# Side-chain changes in a minibinder against the toxin RelG

The surface of the bacterial toxin RelG covered by this 71-residue minibinder is formed by a strand and two helices, with hydrophobic side chains bordered by charged ones.

Target sequence: MAEYRLRIKPSATKEIDAIGSKRDRRRIIARIAALSEEPCPLGSEKLAGSESRYRVRQGNYRVVYAVDDAARVVEVVKVGHRREVYRKGT

Starting binder sequence: MSFLELFILLISKLPKEEAKNLTENFFEKPSIKAQIKFLKRRKKKYAKKVKDKKEFEKLYKELMKELEKEQ

The two are predicted to dock like this:
Amino acid sequence: MAEYRLRIKPSATKEIDAIGSKRDRRRIIARIAALSEEPCPLGSEKLAGSESRYRVRQGNYRVVYAVDDAARVVEVVKVGHRREVYRKGT
Amino acid sequence: MSFLELFILLISKLPKEEAKNLTENFFEKPSIKAQIKFLKRRKKKYAKKVKDKKEFEKLYKELMKELEKEQ
């Protein structure tokens, strides 16, 4: 069993910092940290159009990440509120 | 690296339950000073729980440096 190295895009760290609810931010942080042991947990979704991108949910938030199985790296690329993903031209 | 990225990397080296416990306790602290004190008191406990102690201590050192900037 091999652990994955976790990396977080600077833009994603800013998105995490922008979460207004301290409880939600804490839960997102824990969810992301867990990806190093299990990058495809129950409830993860592989995203169409990208060979290595996945999404997990944590409450009203979604975490998008890329998995490089050969290098054993998980990179978090986006963290967004469910409502913001469906924003109408904002 | 930002404080947040360092924090997430640090807790990713811990077993899941310890990571959850550290995160909850850390963010419950009322001030940055209290957060620093908490991490200093718990460093040895968490260092014992990781596979790569040297990597953990490097991350811890960098995290404390970033956190102390905010003090």

The target's strand contributes L6, R7 and I8, one helix contributes T13 and I16, and the other contributes R26, I29, I32 and A33. The binder's first helix lies across all three elements, while its second reaches target R26 and I29. All structures and outcomes described here are computed rather than measured by experiment. Each variant is built on and compared with the current lead, the best design up to that point.

## The first helix and its N-terminal loop

Together, S2F and S12L greatly diminish predicted affinity relative to the starting design. Binder S2, in the opening loop, originally grazes target T13, and S12, in the first helix, rests against target A33. With both serines enlarged, the binder cannot be placed reliably on the target. Crowding at position 12 is plausible, but the two effects cannot be separated.

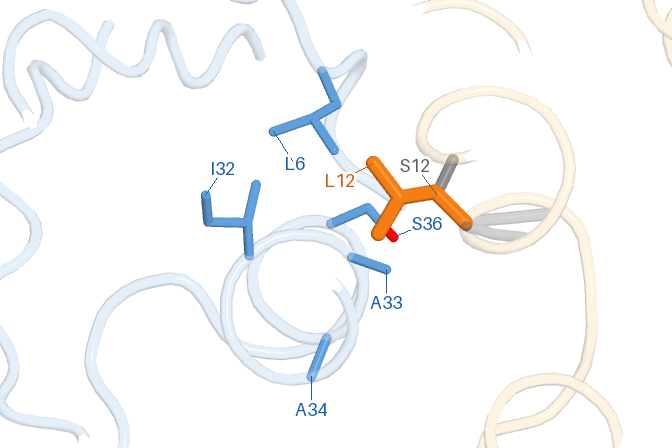
S12L is overlaid on the earlier design's pose near target L6, I32, A33 and S36, with the old side chain gray, the new one orange and target residues blue. Only one of the repeated predictions is pictured each time, with dashes for its possible hydrogen bonds; the text goes by what most predictions agree on, which may be fewer bonds.

Against the target, L9Y makes for an essentially unchanged binder in the prediction. The leucine, in the first helix, lies against target L6, and the tyrosine keeps that contact while also reaching target R5. The ring appears to replace the leucine's nonpolar surface adequately without adding a benefit, so L9 stays.

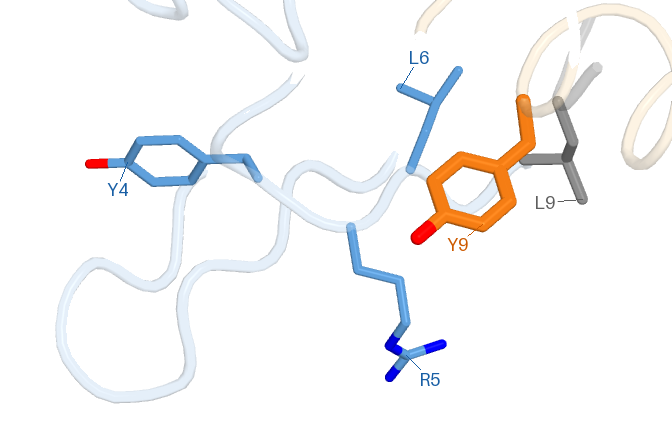
L9Y is shown beside target Y4, R5 and L6.

## The strand contact and the outer helices

The E62M variant is a predicted improvement on the starting design. Position 62 lies in the binder's fourth helix, and neither glutamate nor methionine makes a lasting contact with RelG. The contacts do not explain the gain, although an effect on the binder's own fold is possible. E62M is carried forward in the current lead.

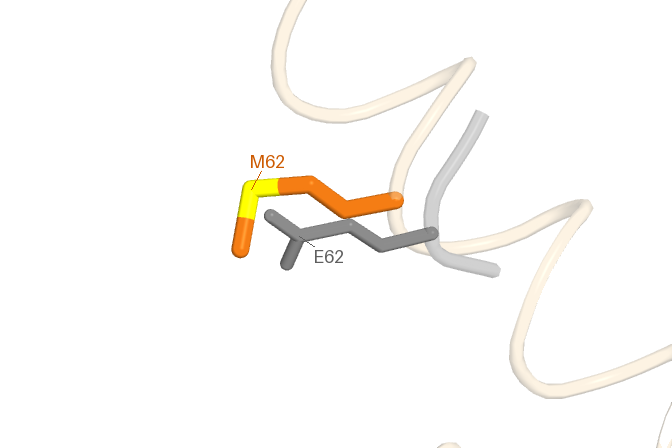
E62M is shown with no target residue close enough to draw.

For the E5V variant, the interface is predicted to bind worse. Binder E5, in the first helix, forms a salt bridge with target R7 and lies against target I8, hydrogen bonding to its backbone. Valine's side chain can make neither polar interaction and touches target T13 instead. That nonpolar contact seems a poor exchange, and E5 is kept.

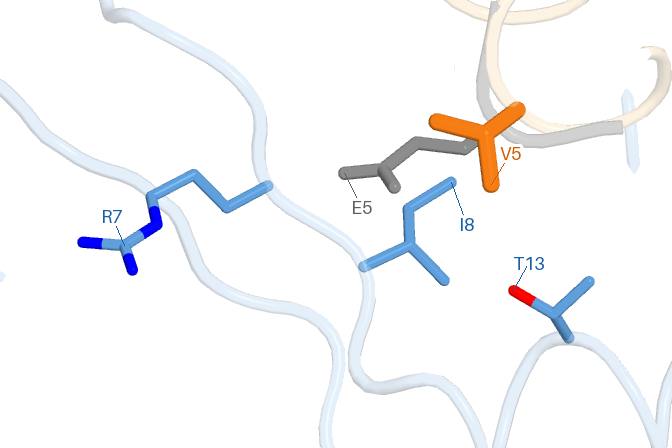
E5V is shown with target R7, I8 and T13.

With K45Y, predicted affinity stays near that of the current lead. This position in the binder's third helix engages RelG consistently as neither lysine nor tyrosine, which fits the small consequence of trading a charge for a ring. The change is not adopted.

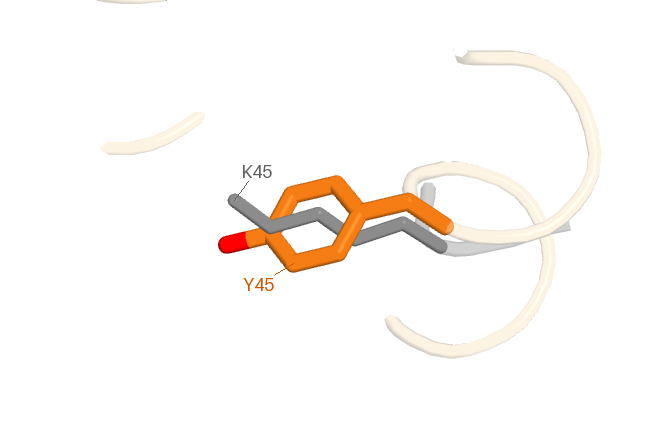
K45Y is shown without target residues, none being within drawing range.

## The second helix

The pair E24N and E28D makes for a better predicted binder. Both sit in the binder's second helix, where position 24 only brushes target R26 before and after. D28 forms a salt bridge with that arginine, whereas the longer E28 has no regular partner on the target. Elsewhere, binder F27 gains a backbone hydrogen bond to target R26, and binder E5 loses its salt bridge with target R7. The shorter acid may present its charge to R26 more favorably, though neither change is tested alone. Both join the current lead.

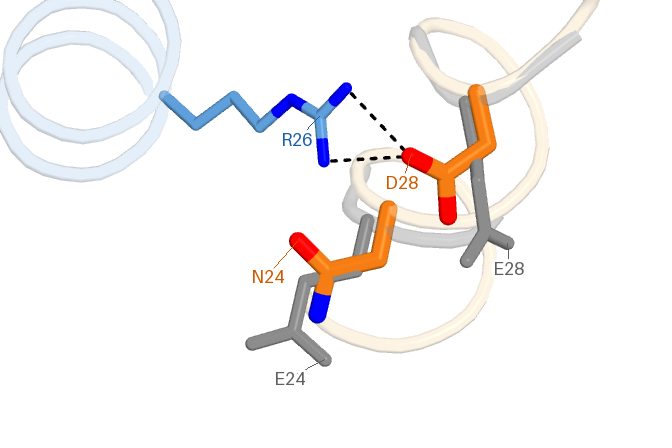
E24N and E28D are shown with target R26.

## The hydrophobic face of the first helix

L9E is a large predicted regression from the current lead. Leucine's nonpolar contact with target L6 gives way to a hydrogen bond from the glutamate to that residue's backbone. The new bond probably cannot repay the lost packing and the cost of drawing a charge out of water beside a hydrophobic side chain. The variant is set aside.

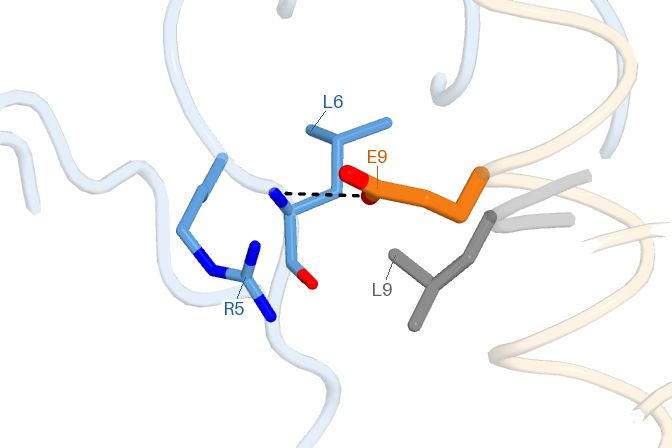
L9E is shown next to target R5 and L6.

For the L9M variant, the modelled interface binds better. Methionine touches target L6 more lightly than leucine does, but the salt bridge between binder E5 and target R7 returns. A flexible, unbranched side chain may let the helix settle more favorably along the strand while keeping the position nonpolar. L9M is carried forward.

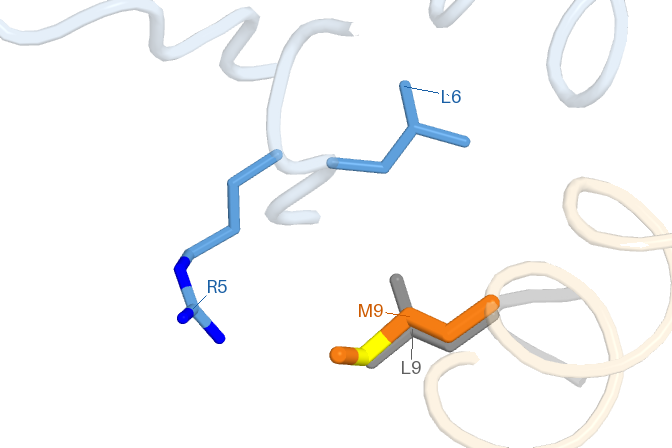
L9M is shown next to target R5 and L6.

Predicted affinity falls sharply when L4K and I8Y are combined. In the current lead, binder L4 nestles against target T13, I16 and I29, and binder I8 sits among target I8, I29, I32 and A33. The variant has no dependable bound arrangement from which to read new contacts. Either a charge in this hydrophobic patch or a bulky ring in a space fitted by isoleucine could be responsible. Neither change is kept.

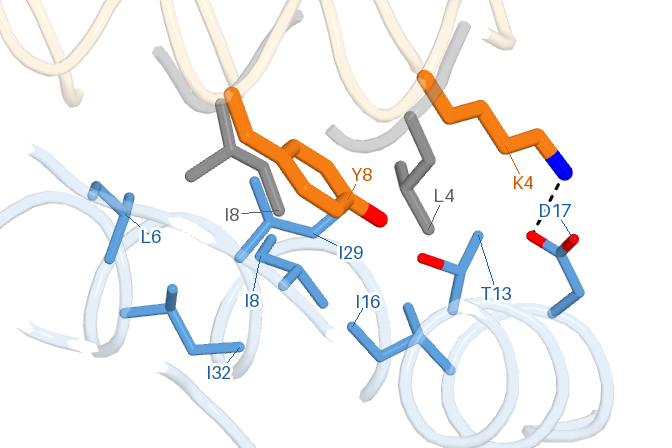
L4K and I8Y are shown among target residues including I8, T13, I16, I29 and I32.

Combining I8M with S12W makes for a far worse binder in the calculation. Binder I8 and S12 lie a helical turn apart and both meet target A33, with the isoleucine also reaching target I8, I29 and I32. After the changes, the binder's position on RelG is uncertain. Tryptophan may be too large for the serine's place, which would fit the earlier variant containing S12L, but methionine could also contribute. The current lead stands.

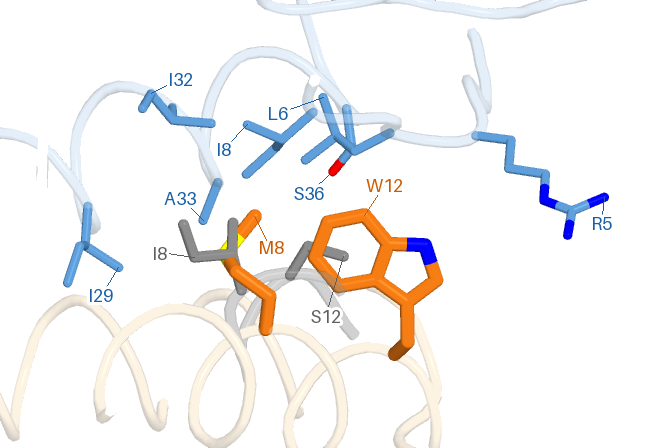
I8M and S12W are shown with target residues including L6, I8, I29, I32, A33 and S36.

## The periphery and the edge along the target strand

The variant carrying E17K and E70M shows no appreciable predicted change from the current lead. The positions lie in the binder's second and fourth helices, respectively, and neither holds a contact with RelG before or after. The shift toward positive charge seems to matter little at these sites, and the pair is not retained.

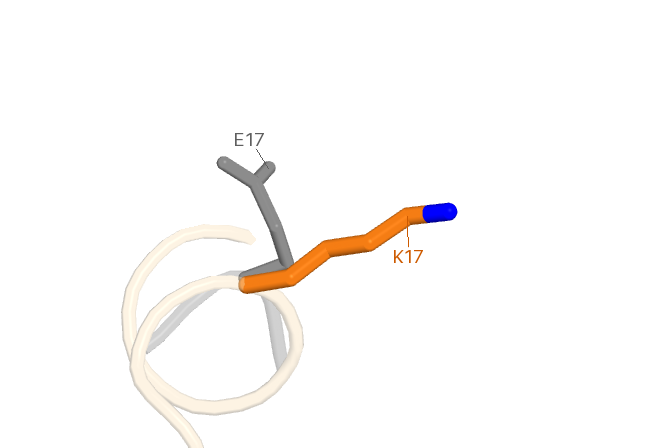
E17K is shown with no target residue near enough to include.

With K13Y, the interface is expected to bind about as well as before. Binder K13, in the first helix, lies against target E3 and forms a salt bridge with it, while tyrosine contacts target A2 instead. Binder M9 also settles against target L6, and binder K51 against target M1. The added packing may simply offset the lost charge pair. K13 stays.

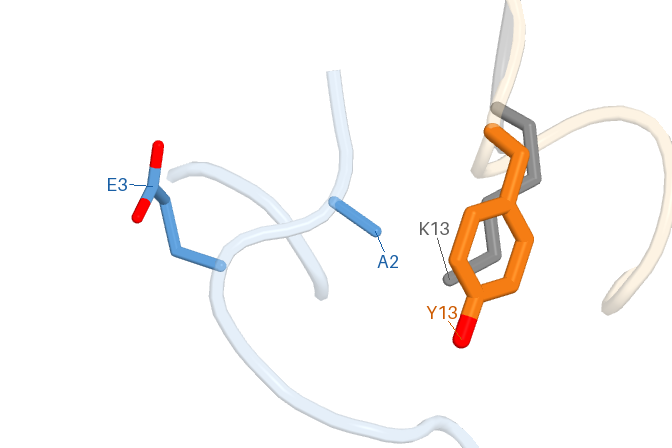
K13Y is shown beside target A2 and E3.

Predicted affinity improves over the current lead with M9I and L63A. Isoleucine sits against target L6, which methionine only skims, while position 63 in the binder's fourth helix has no persistent target contact in either form. Firmer hydrophobic packing at position 9 is the visible explanation, but an indirect contribution from L63A cannot be excluded. Both changes are carried forward.

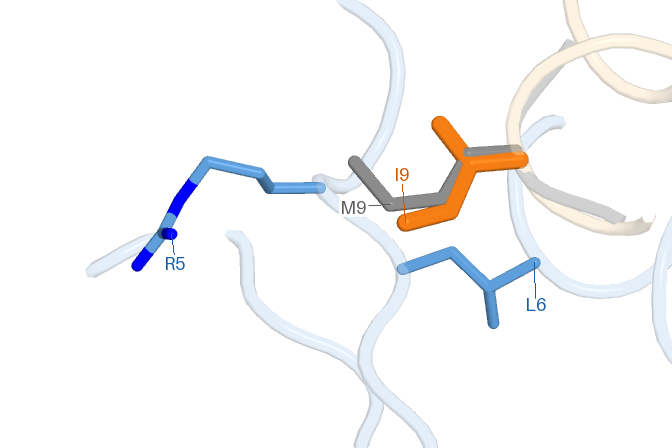
M9I is shown with target R5 and L6.

M1W together with L4K makes for a much worse predicted binder. Binder M1, in the opening loop, has only a glancing contact with target R7, whereas L4 is seated against target T13, I16 and I29. No reliable complex emerges for the variant. Both variants containing L4K thus behave alike, which casts suspicion on lysine in this nonpolar site without isolating it. The pair is discarded.

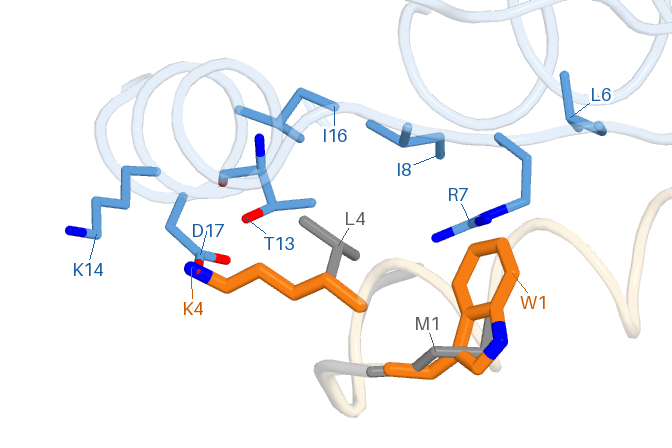
M1W and L4K are overlaid on the earlier design's pose near target residues including R7, I8, T13, I16 and D17.

E5Y is a computed regression from the current lead. Tyrosine still lies against target I8 but gives up the hydrogen bond to its backbone and the salt bridge with target R7. Binder L4 gains contact with target D17 and binder S12 gains a backbone hydrogen bond to target S36, while binder I8 loses target I32. As with valine, packing appears unable to replace the glutamate's polar interactions, and E5 remains.

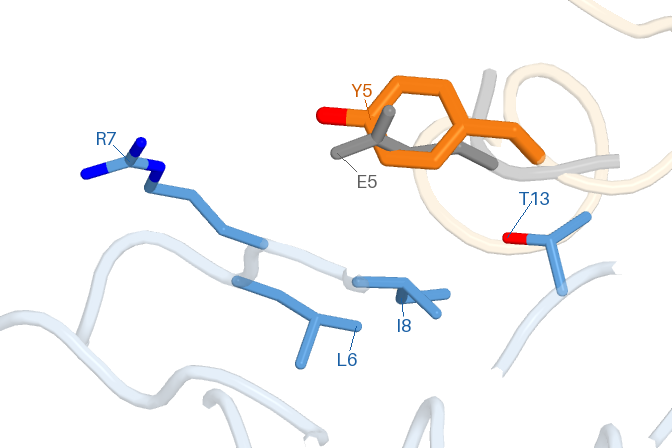
E5Y is shown with target L6, R7, I8 and T13.

For the variant with I9L and K13Y, the interface is predicted to bind worse. Leucine keeps the isoleucine's contact with target L6 and also reaches target I8. At binder position 13, a faint contact with target E3 is exchanged for faint ones with target M1 and A2. These contacts offer no clear reason for the decline, and neither change is adopted.

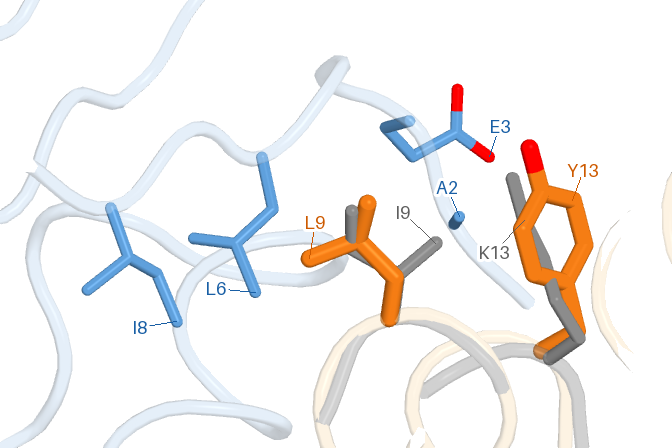
I9L and K13Y are shown with target A2, E3, L6 and I8.

With K13Y alone, the predicted affinity of the current lead is roughly retained. Lysine here only grazes target E3, and tyrosine finds no stable partner, so little is exchanged and K13 is kept. The result suggests that the preceding decline comes from I9L, alone or in combination with the tyrosine, even though leucine touches more of the target.

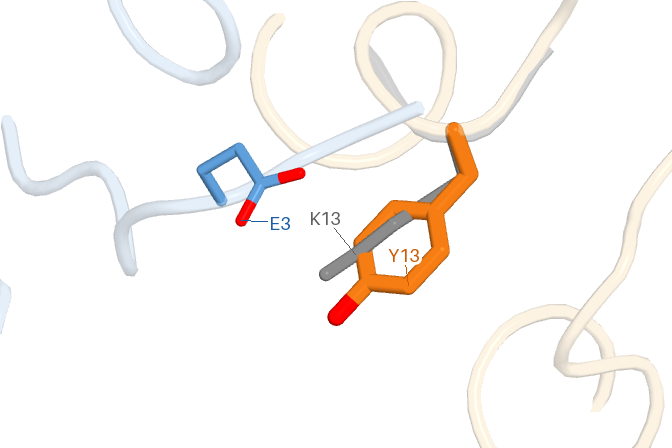
K13Y is shown near target E3.

Against the target, E5K makes for a far worse predicted binder. The salt bridge with target R7 and the hydrogen bond to the target I8 backbone disappear, leaving lysine in slight contact with target I8 and T13. Binder I9 also loses target L6. New contacts from binder L4 to target D17 and, through a backbone hydrogen bond, from binder S12 to target S36 do not compensate. Repulsion from R7 plausibly explains why lysine costs more than valine or tyrosine. The change is rejected.

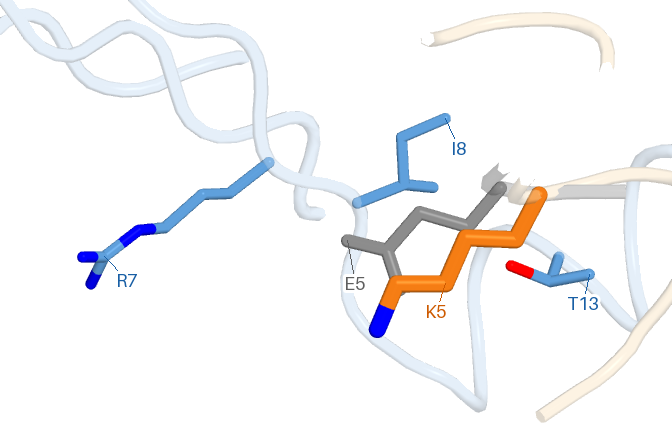
E5K is shown with target R7, I8 and T13.

## The interface as a whole

The best design overall is the lead established by M9I and L63A. It differs from the start by L9I, E24N, E28D, E62M and L63A, has a confidently modelled interface, and is predicted to bind far better than the starting design.

Final binder sequence: MSFLELFIILISKLPKEEAKNLTNNFFDKPSIKAQIKFLKRRKKKYAKKVKDKKEFEKLYKMAMKELEKEQ

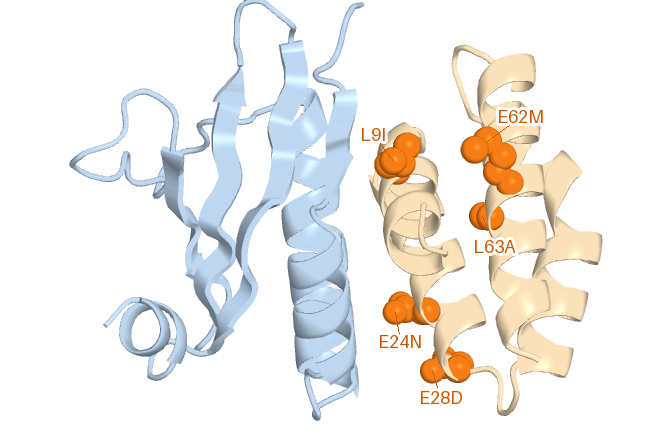
The final complex is shown with the target pale blue, the binder pale orange and the side chains that differ from the start as orange spheres.

The predictions favor a binder whose first helix presents aliphatic side chains to RelG. Binder L4 and I8 cover the patch around target I8, I16, I29 and I32, while binder I11 and the small S12 meet target A33. Position 9, against target L6, is best kept hydrophobic, with isoleucine in the best design. Acidic residues flank this core: binder E5 engages target R7 and the strand backbone, and binder D28 pairs with target R26, supported by binder T23 and F27.

The predictions disfavor replacing the glutamate at binder position 5, especially with a positive charge, and placing an acid at position 9. They also argue against lysine at position 4, replacement of binder I8 and bulk at position 12, although that evidence comes only from paired changes. Binder positions 13, 17, 45 and 70 tolerate the substitutions tried, while methionine at position 62 is favored despite lying outside the interface.